The target was a DUF3223 domain-containing protein from Streptomyces phaeochromogenes, with the sequence MAKVWVGTREFPSKASVTAEYQRILAKYPGDAAAVPAGSQRVTGSDDEAFIRDLIASHPDIVEKTGSGIDHFEVRHYDFGTRGVCLVRTDGTDIDVSLPWSVKHLPTTPPQ

The starting binder was a nanobody (VHH), numbered here sequentially along its chain: QVQLVESGGGLVQPGRSLRLSCAASGYIVSVYPSAWYRQAPGKQRELVASITPGGRPEYADSVKGRFTISRDNGKNTVYLQMNSLKPEDTAVYYCNVYILVYWGQGTQVTVSS

The predicted pose of the binder on its target:
């Protein structure tokens, strides 16, 4: 298994990154009063930083970022899956696939 | 503090090549995506090319096959190799780092006879 990097942080495998983001998202079980219902803002600064560094590897992240990142939300989908929505500074939002981000993680250390 | 300095622009004839450089300081270029944008007079700034931390490039359709984005991590620098230049490539070219927070001052590229 090849080592991967999220930001400057080394992981022994893509699977270990998947485990870490699943652990982070589990901290945000949802708020029934939120819009959309069951979403929850990511408020932990270390959690925000990890998500930001992970999605930086998504092939389309420059376009997805758009006007700029205001914050992230955890959103909950059918069958118990969780995902991340990037909320932009202009109030629009877009989902960013964490599995796709993991697939494209760098395998060489940052210099 | 982050600084981005573009260089390598100039006046060239159609069909010629230029290489733009974006020297970064204050962060590690391989950790975040980098991008080149361009803006022609009277037009909106458009994405030309981007490169992810993993090294995957993306290109606008209008430059695909002619332009190549690359990165030298040892020099903390991002490049745009522009081949087969056309008059419609005339613009100020800007480099940008992830989240659109930091922009360089731009470098002028003019393609004319």
């Amino acid at each position: 298994m090849a080592k991967v990097w999220v930001g400057t942080r080394e992981f022994p495998s893509k699977a270990s990154v998947t485990a870490e983001y699943q652990r982070i998202l589990a901290k945000y079980p949802g708020d029934a009063a939120a819009v959309p219902a069951g979403s929850q803002r990511v408020t932990g600064s270390d959690d925000e930083a990890f998500i930001r560094d992970l999605i930086a590897s998504h092939p389309d992240i420059v376009e997805k970022t758009g006007s700029g990142i205001d914050h992230f939300e955890v959103r909950h989908y059918d069958f118990g899956t969780r995902g991340v929505c990037l909320v932009r500074t202009d109030g629009t939002d877009i989902d960013v696939s964490l599995p796709w981000s993991v697939k494209h993680l760098p395998t060489t250390p940052p210099q | 503090q982050v600084q981005l300095v573009e260089s390598g622009g100039g006046l060239v004839q159609p069909g010629r090549s230029l290489r733009l450089s974006c020297a970064a300081s204050g962060y590690i270029v391989s950790v975040y995506p980098s991008a080149w944008y361009r803006q022609a007079p009277g037009k909106q700034r458009e994405l030309v090319a981007s490169i992810t931390p993993g090294g995957r490039p993306e290109y606008a359709d209008s430059v695909k096959g002619r332009f190549t984005i690359s990165r030298d991590n040892g020099k903390n620098t991002v490049y745009l190799q522009m081949n087969s230049l056309k008059p419609e490539d005339t613009a100020v070219y800007y480099c940008n780092v992830y989240i659109l927070v930091y922009w360089g001052q731009g470098t002028q590229v003019t393609v004319s006879s």

The site centred on the target's helical residues Arg52, Asp53, Ala56, Ser57, Ile61, Val62 and Thr65, bordered by loops that included Gly7, Pro59, Asp60, Ser67, Ile69, Pro106 and Pro110. The nanobody met it with all three CDRs and framework residue Leu47. Every structure and outcome described here came from a model's prediction, and none from experiment. Each step modified the current lead, meaning the best design up to that point, which at first was the starting nanobody.

In the first step, the predicted affinity conferred by L100I trailed that of the current lead. Leu100, in CDR3, had made no consistent contact with the target, and the variant could not be placed reliably on the site. Branching nearer the backbone may have disturbed the loop, but the contacts did not explain the loss.

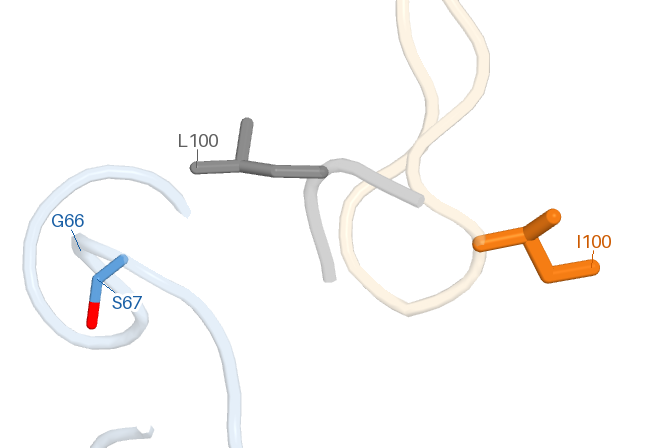
L100I overlaid on the earlier design's pose near target Gly66 and Ser67, with the old side chain gray, the new one orange and target residues blue. Here and below, any dashes link polar atoms that lie close in one sampled model; only those that persist from model to model count as bonds in the text.

Next to the current lead, the P33K variant was predicted to bind far worse. Pro33, in CDR1, had rested on a hydrophobic patch formed by the target's Ala56, Ile61 and Val62, and with lysine the binding mode became uncertain. A long, charged side chain was probably ill suited there, since burying a charge strips it of water.

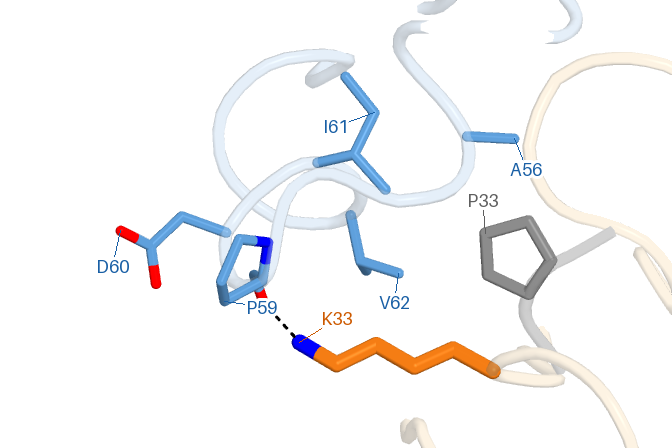
P33K with target Ala56, Pro59, Asp60, Ile61 and Val62.

According to the prediction, the P33Y variant also bound far worse than the current lead, and its placement was again unreliable. Tyrosine offered ample nonpolar surface, so hydrophobic character alone did not seem sufficient. Its ring may have been too large for the space that proline filled.

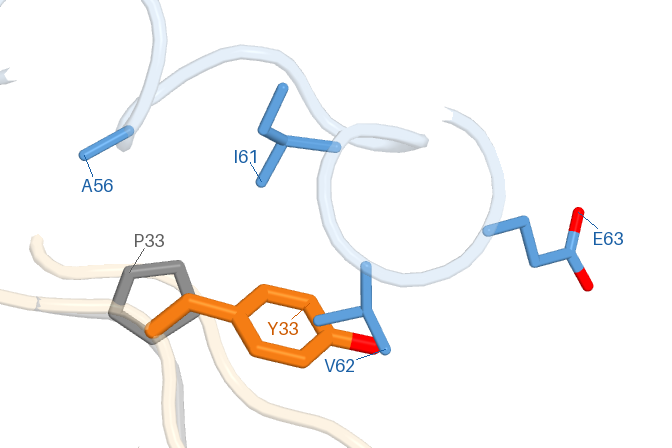
P33Y superimposed on the earlier pose, with target Ala56, Ile61, Val62 and Glu63.

The computed affinity conferred by P53Y fell below that of the current lead. The binder's Pro53, in CDR2, had lain against the target's Ala56 and Pro106, whereas the tyrosine variant had no well-defined position. A broad aromatic ring plausibly fitted poorly between the target's helix and loop.

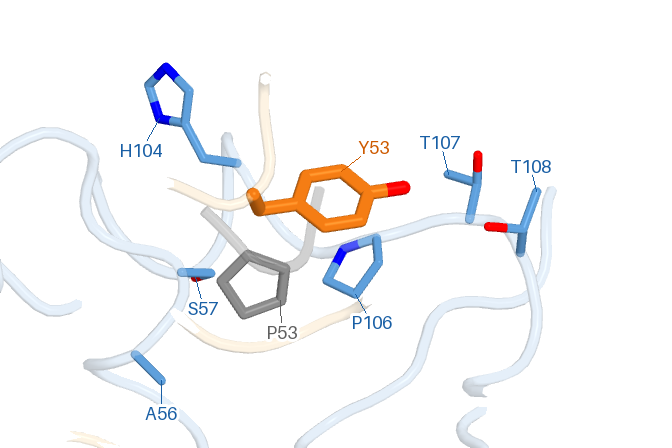
P53Y with target Ala56, Ser57, His104, Pro106, Thr107 and Thr108.

Compared with the current lead, the S30T/P53L variant was expected to bind worse. Ser30, in CDR1, had only grazed the target's Pro110 and Gln111, while Pro53 had sat against target Ala56 and Pro106. Leucine kept that position nonpolar, yet no dependable complex emerged, and the loss could not be assigned to either substitution.

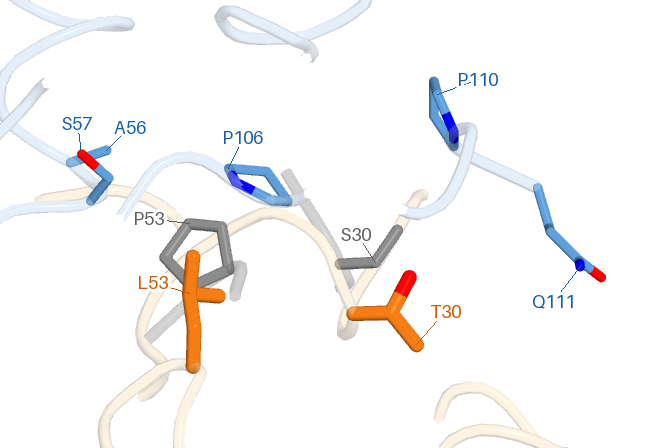
S30T/P53L with target Ala56, Ser57, Pro106, Pro110 and Gln111.

The prediction had the G54F variant binding far worse than the current lead. Gly54, in CDR2, had brushed the target's His104 and Pro106, and phenylalanine left the orientation of the binder in doubt. The rigid ring may have crowded that target loop or distorted the CDR2 turn.

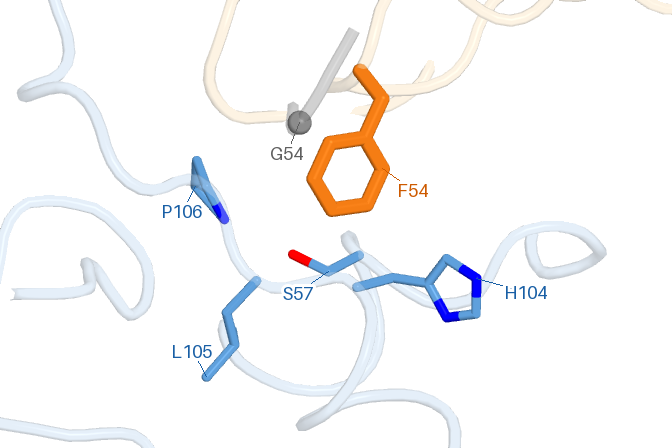
G54F with target Ser57, His104, Leu105 and Pro106.

The modelled affinity conferred by S50V/L100T was lower than that of the current lead. Ser50, in CDR2, had touched the target's Val62, while Leu100 had lacked a steady partner. Valine might have seemed a natural match for another valine, but the variant could not be positioned with confidence. Both substitutions introduced branching next to the backbone, and either could have been responsible.

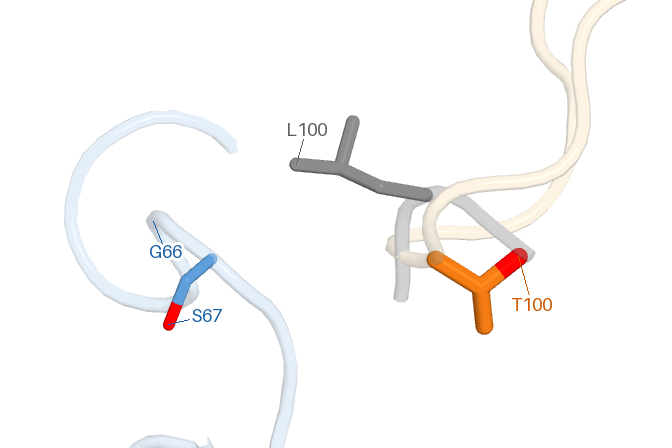
L100T laid onto the earlier pose, with target Gly66 and Ser67.

Beside the current lead, the P53I/G54I variant was predicted to bind about equally well. Ile53 kept proline's contact with target Pro106 and exchanged target Ala56 for Ser57, while Ile54 made no lasting contact. The binder's Tyr32 settled against target Asp53, but its Arg56 left target Pro59, and its Glu58 moved away from the like-charged target Asp60. Gains and losses may have cancelled, and the pair was not carried forward. Glycine was evidently dispensable at position 54, at least beside Ile53.

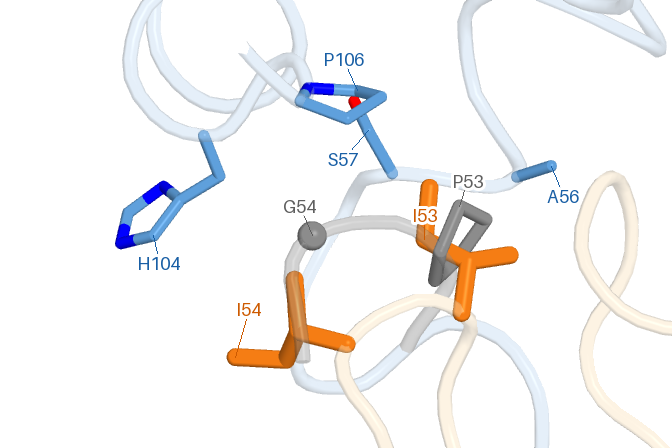
P53I/G54I with target Ala56, Ser57, His104 and Pro106.

According to the prediction, the P33G variant bound worse than the current lead. Glycine removed the ring that had covered the target's Ala56, Ile61 and Val62, and the arrangement of the complex became unclear. The penalty was milder than with lysine or tyrosine, suggesting that lost packing and a looser backbone cost less than an oversized side chain.

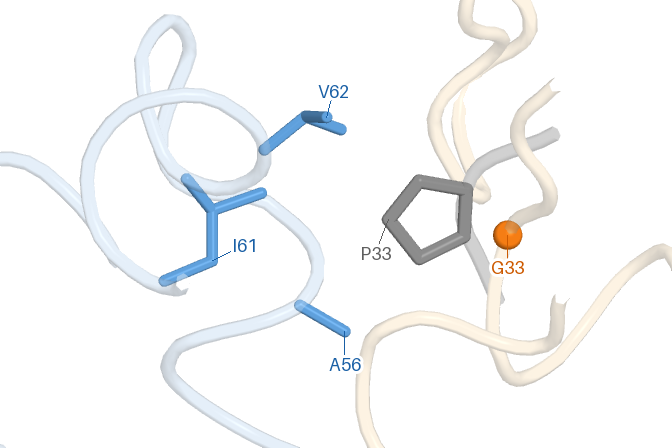
P33G with target Ala56, Ile61 and Val62.

The predicted affinity conferred by Y32L/R56K trailed that of the current lead. Tyr32, in CDR1, had formed a hydrogen bond with target Asp53, and Arg56, in CDR2, had leaned on target Pro59. Leucine could not make that bond, and lysine kept the charge without arginine's flat guanidinium group. With no reliable structure for the variant, neither difference could be singled out.

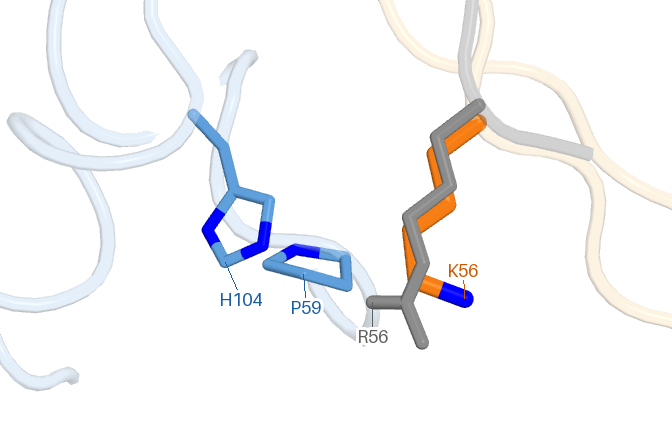
R56K with target Pro59 and His104.

Next to the current lead, the Y32V/A35P variant was computed to bind far worse, with no convincing placement. Valine removed the hydroxyl that had bonded to target Asp53, and proline replaced an alanine only marginally in contact with target Val62. Position 35 normally lies in a beta strand of the nanobody fold, which proline could have disrupted, although that substitution was not tested alone.

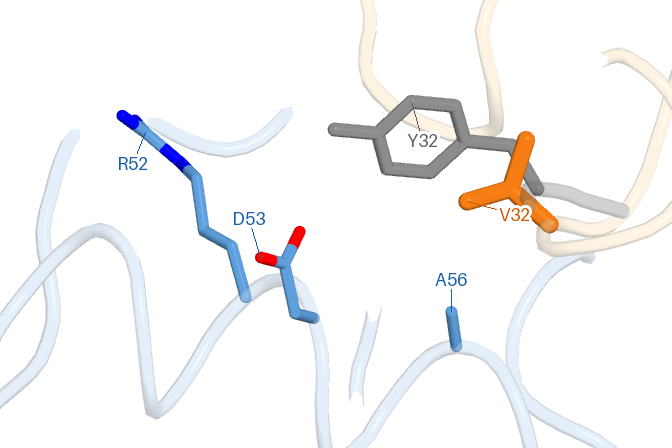
Y32V with target Arg52, Asp53 and Ala56.

As modelled, the T52V/R56K variant bound worse than the current lead. The binder's Thr52 and Arg56 had both rested on target Pro59, and neither contact could be confirmed afterwards. Valine resembles threonine in shape but lacks a hydroxyl that may have supported CDR2. Both variants containing R56K had now lost ground, though each carried a second substitution.

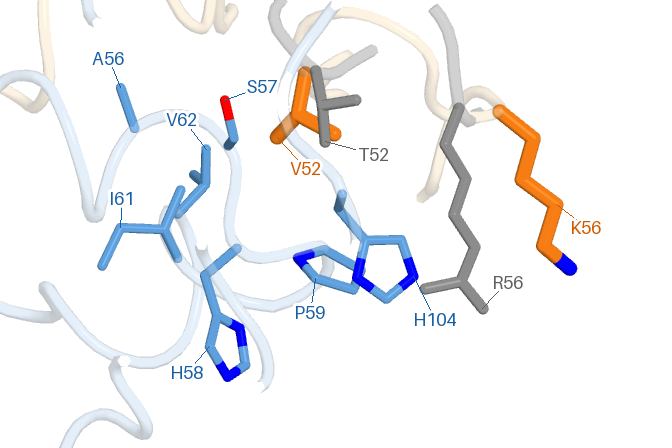
T52V/R56K with target Ala56, Ser57, His58, Pro59, Ile61, Val62 and His104.

The expected affinity conferred by P33R/S50E fell far short of that of the current lead. Pro33 had covered the target's Ala56, Ile61 and Val62, and Ser50 had shared that valine. The variant, whose binding mode was unresolved, brought two long, charged side chains to this nonpolar surface. The result agreed with P33K and said little about glutamate by itself.

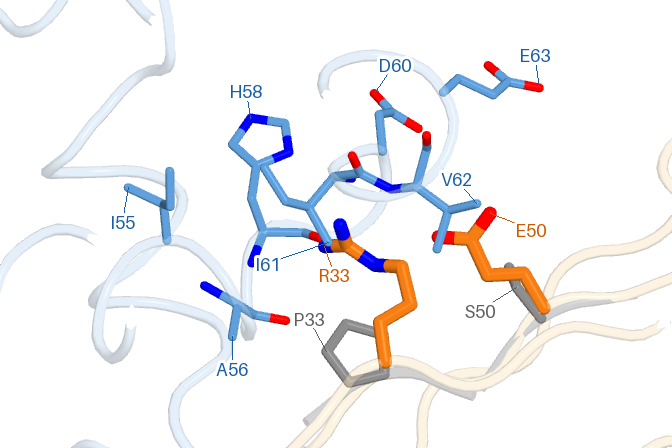
P33R/S50E overlaid on the earlier pose, with target Ile55, Ala56, His58, Asp60, Ile61, Val62 and Glu63.

Relative to the current lead, the V31I/P53I variant was predicted to bind better, and both substitutions were carried forward. Ile31, in CDR1, retained valine's contacts with target Gly7 and Pro110, while Ile53 lay against target Ser57 and Pro106 instead of Ala56 and Pro106. The binder's Ile28 gained target Pro110, and Tyr32 reached target Ala56. As with P53I/G54I, the binder's Arg56 left target Pro59 and its Glu58 drew away from target Asp60. Closer nonpolar packing and less charge repulsion were plausible causes, but neither isoleucine was tested alone.

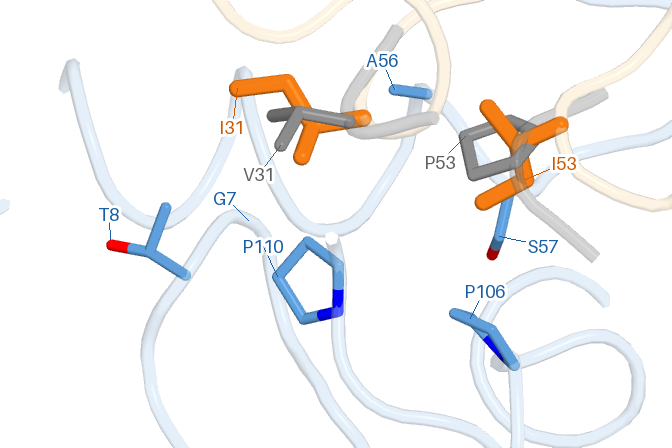
V31I/P53I with target Gly7, Thr8, Ala56, Ser57, Pro106 and Pro110.

According to the prediction, the I28Q/S50D variant bound far worse than the current lead. Ile28, in CDR1, had rested on the target's Pro110 and Gln111, and Ser50 on its Val62; the variant could not be located reliably. Glutamine made a nonpolar contact polar, while aspartate brought negative charge toward a valine flanked by the target's acidic Asp60 and Glu63. Either could have been costly.

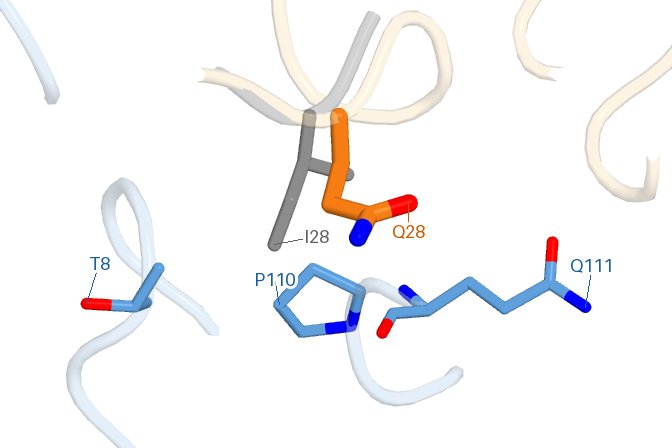
I28Q superimposed on the earlier pose, with target Thr8, Pro110 and Gln111.

The predicted affinity conferred by Y32A exceeded that of the current lead, and the substitution was kept. Tyr32 had hydrogen-bonded to target Asp53 and lain against both it and target Ala56, whereas alanine merely skimmed Ala56. The binder's Tyr98, in CDR3, took over the bond to Asp53, giving up its bond to the backbone of target Arg52 and its contacts with target Ala56 and Ile61. Binder Ile53 reached target Ala56, and binder Arg56 formed a salt bridge with target Asp60. Removing the ring apparently let its neighbours settle more favorably. Leucine and valine may have freed too little room, or been undermined by their accompanying substitutions.

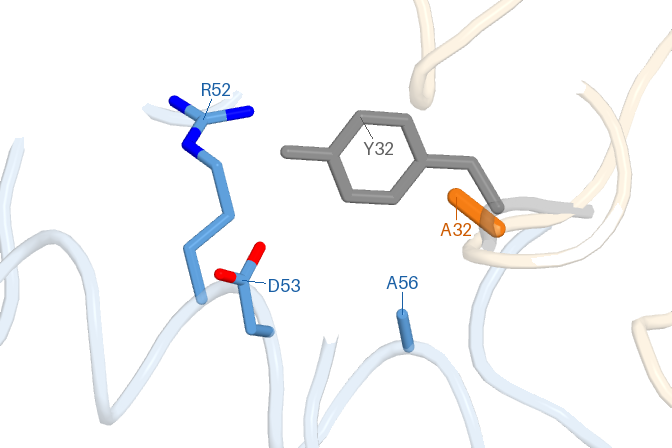
Y32A with target Arg52, Asp53 and Ala56.

Next to the current lead, the I99S variant was computed to bind worse. Ile99, in CDR3, had by now come to lie on the target's Ala56, Ile61 and Thr65, whereas serine made only glancing contact with target Arg52, Gly68 and Ile69. The binder's Tyr98 returned to its earlier contacts and lost its hydrogen bond to target Asp53. A small polar side chain seemed unable to cover this hydrophobic surface.

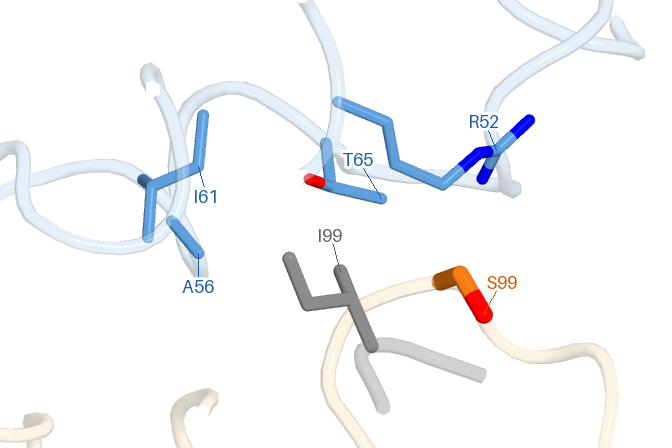
I99S with target Arg52, Ala56, Ile61 and Thr65.

By the prediction, the I99L variant bound better than the current lead, which it replaced. Of isoleucine's partners on the target, Ala56, Ile61 and Thr65, leucine kept only Ile61, but the neighbouring Leu100 gained contact with target Ser67. Moving the branch away from the backbone may have let CDR3 lie more comfortably while keeping Ile61 covered, so that fit mattered more than the number of partners.

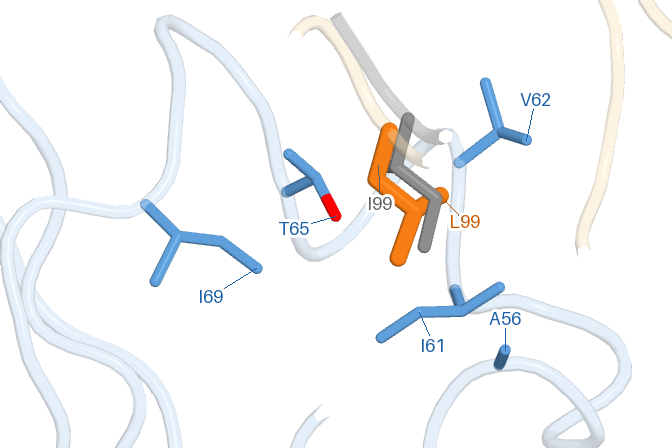
I99L with target Ala56, Ile61, Val62, Thr65 and Ile69.

The modelled affinity conferred by Y98E/V101G lagged far behind that of the current lead. Tyr98 had lain against the target's Arg52 and Asp53 and hydrogen-bonded to the latter, while Val101 had only brushed Arg52. No trustworthy arrangement was found for the variant. Glutamate removed the aromatic surface and could have been repelled by Asp53, and glycine may also have loosened CDR3.

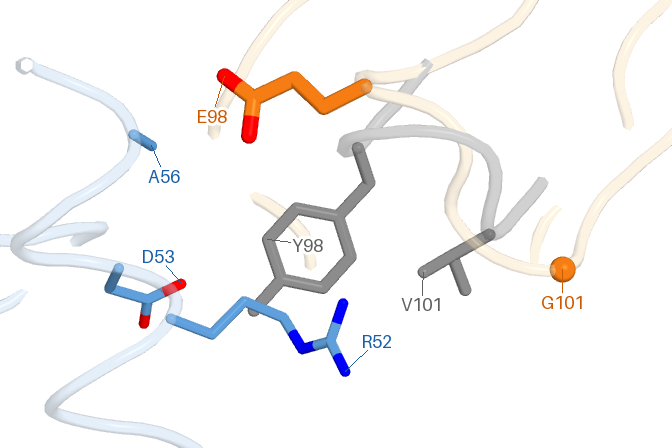
Y98E/V101G laid onto the earlier pose, with target Arg52, Asp53 and Ala56.

The best design overall carried V31I/Y32A/P53I/I99L. It had a confidently modelled interface and was predicted to bind far better than the starting nanobody. Its sequence was QVQLVESGGGLVQPGRSLRLSCAASGYIVSIAPSAWYRQAPGKQRELVASITIGGRPEYADSVKGRFTISRDNGKNTVYLQMNSLKPEDTAVYYCNVYLLVYWGQGTQVTVSS

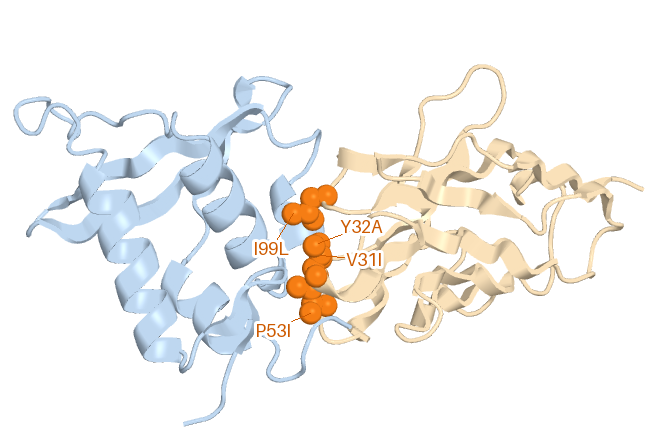
The whole final complex, with the target pale blue, the binder pale orange and the side chains that differ from the start as orange spheres.

Taken together, the predictions favored well-fitted nonpolar side chains over the target's Ala56, Ile61 and Val62. Binder Pro33 covered this patch and outperformed every replacement tried, with the small, uncharged Ser50 beside it on Val62. Position 99 needed an aliphatic side chain against target Ile61, preferably leucine. Around this centre, the binder's Ile53 met target Ala56, Ser57 and Pro106, Ile31 met target Gly7, Ile28 met target Pro110, and Leu100 met target Thr65 and Ser67, although the evidence for the isoleucines came only from paired substitutions.

The favored polar contacts came from the binder's Tyr98, which lay along target Arg52 and bonded to target Asp53, and its Arg56, which in the final model bonded to the backbone of target Pro59. Position 32 did best with a small alanine that left room for its neighbours. The predictions argued against charge or bulk at position 33, aromatic rings at 53 and 54, and a small polar residue at 99. Less certainly, since they appeared only in pairs, they also disfavored acidic residues at 50 and 98 and proline at 35.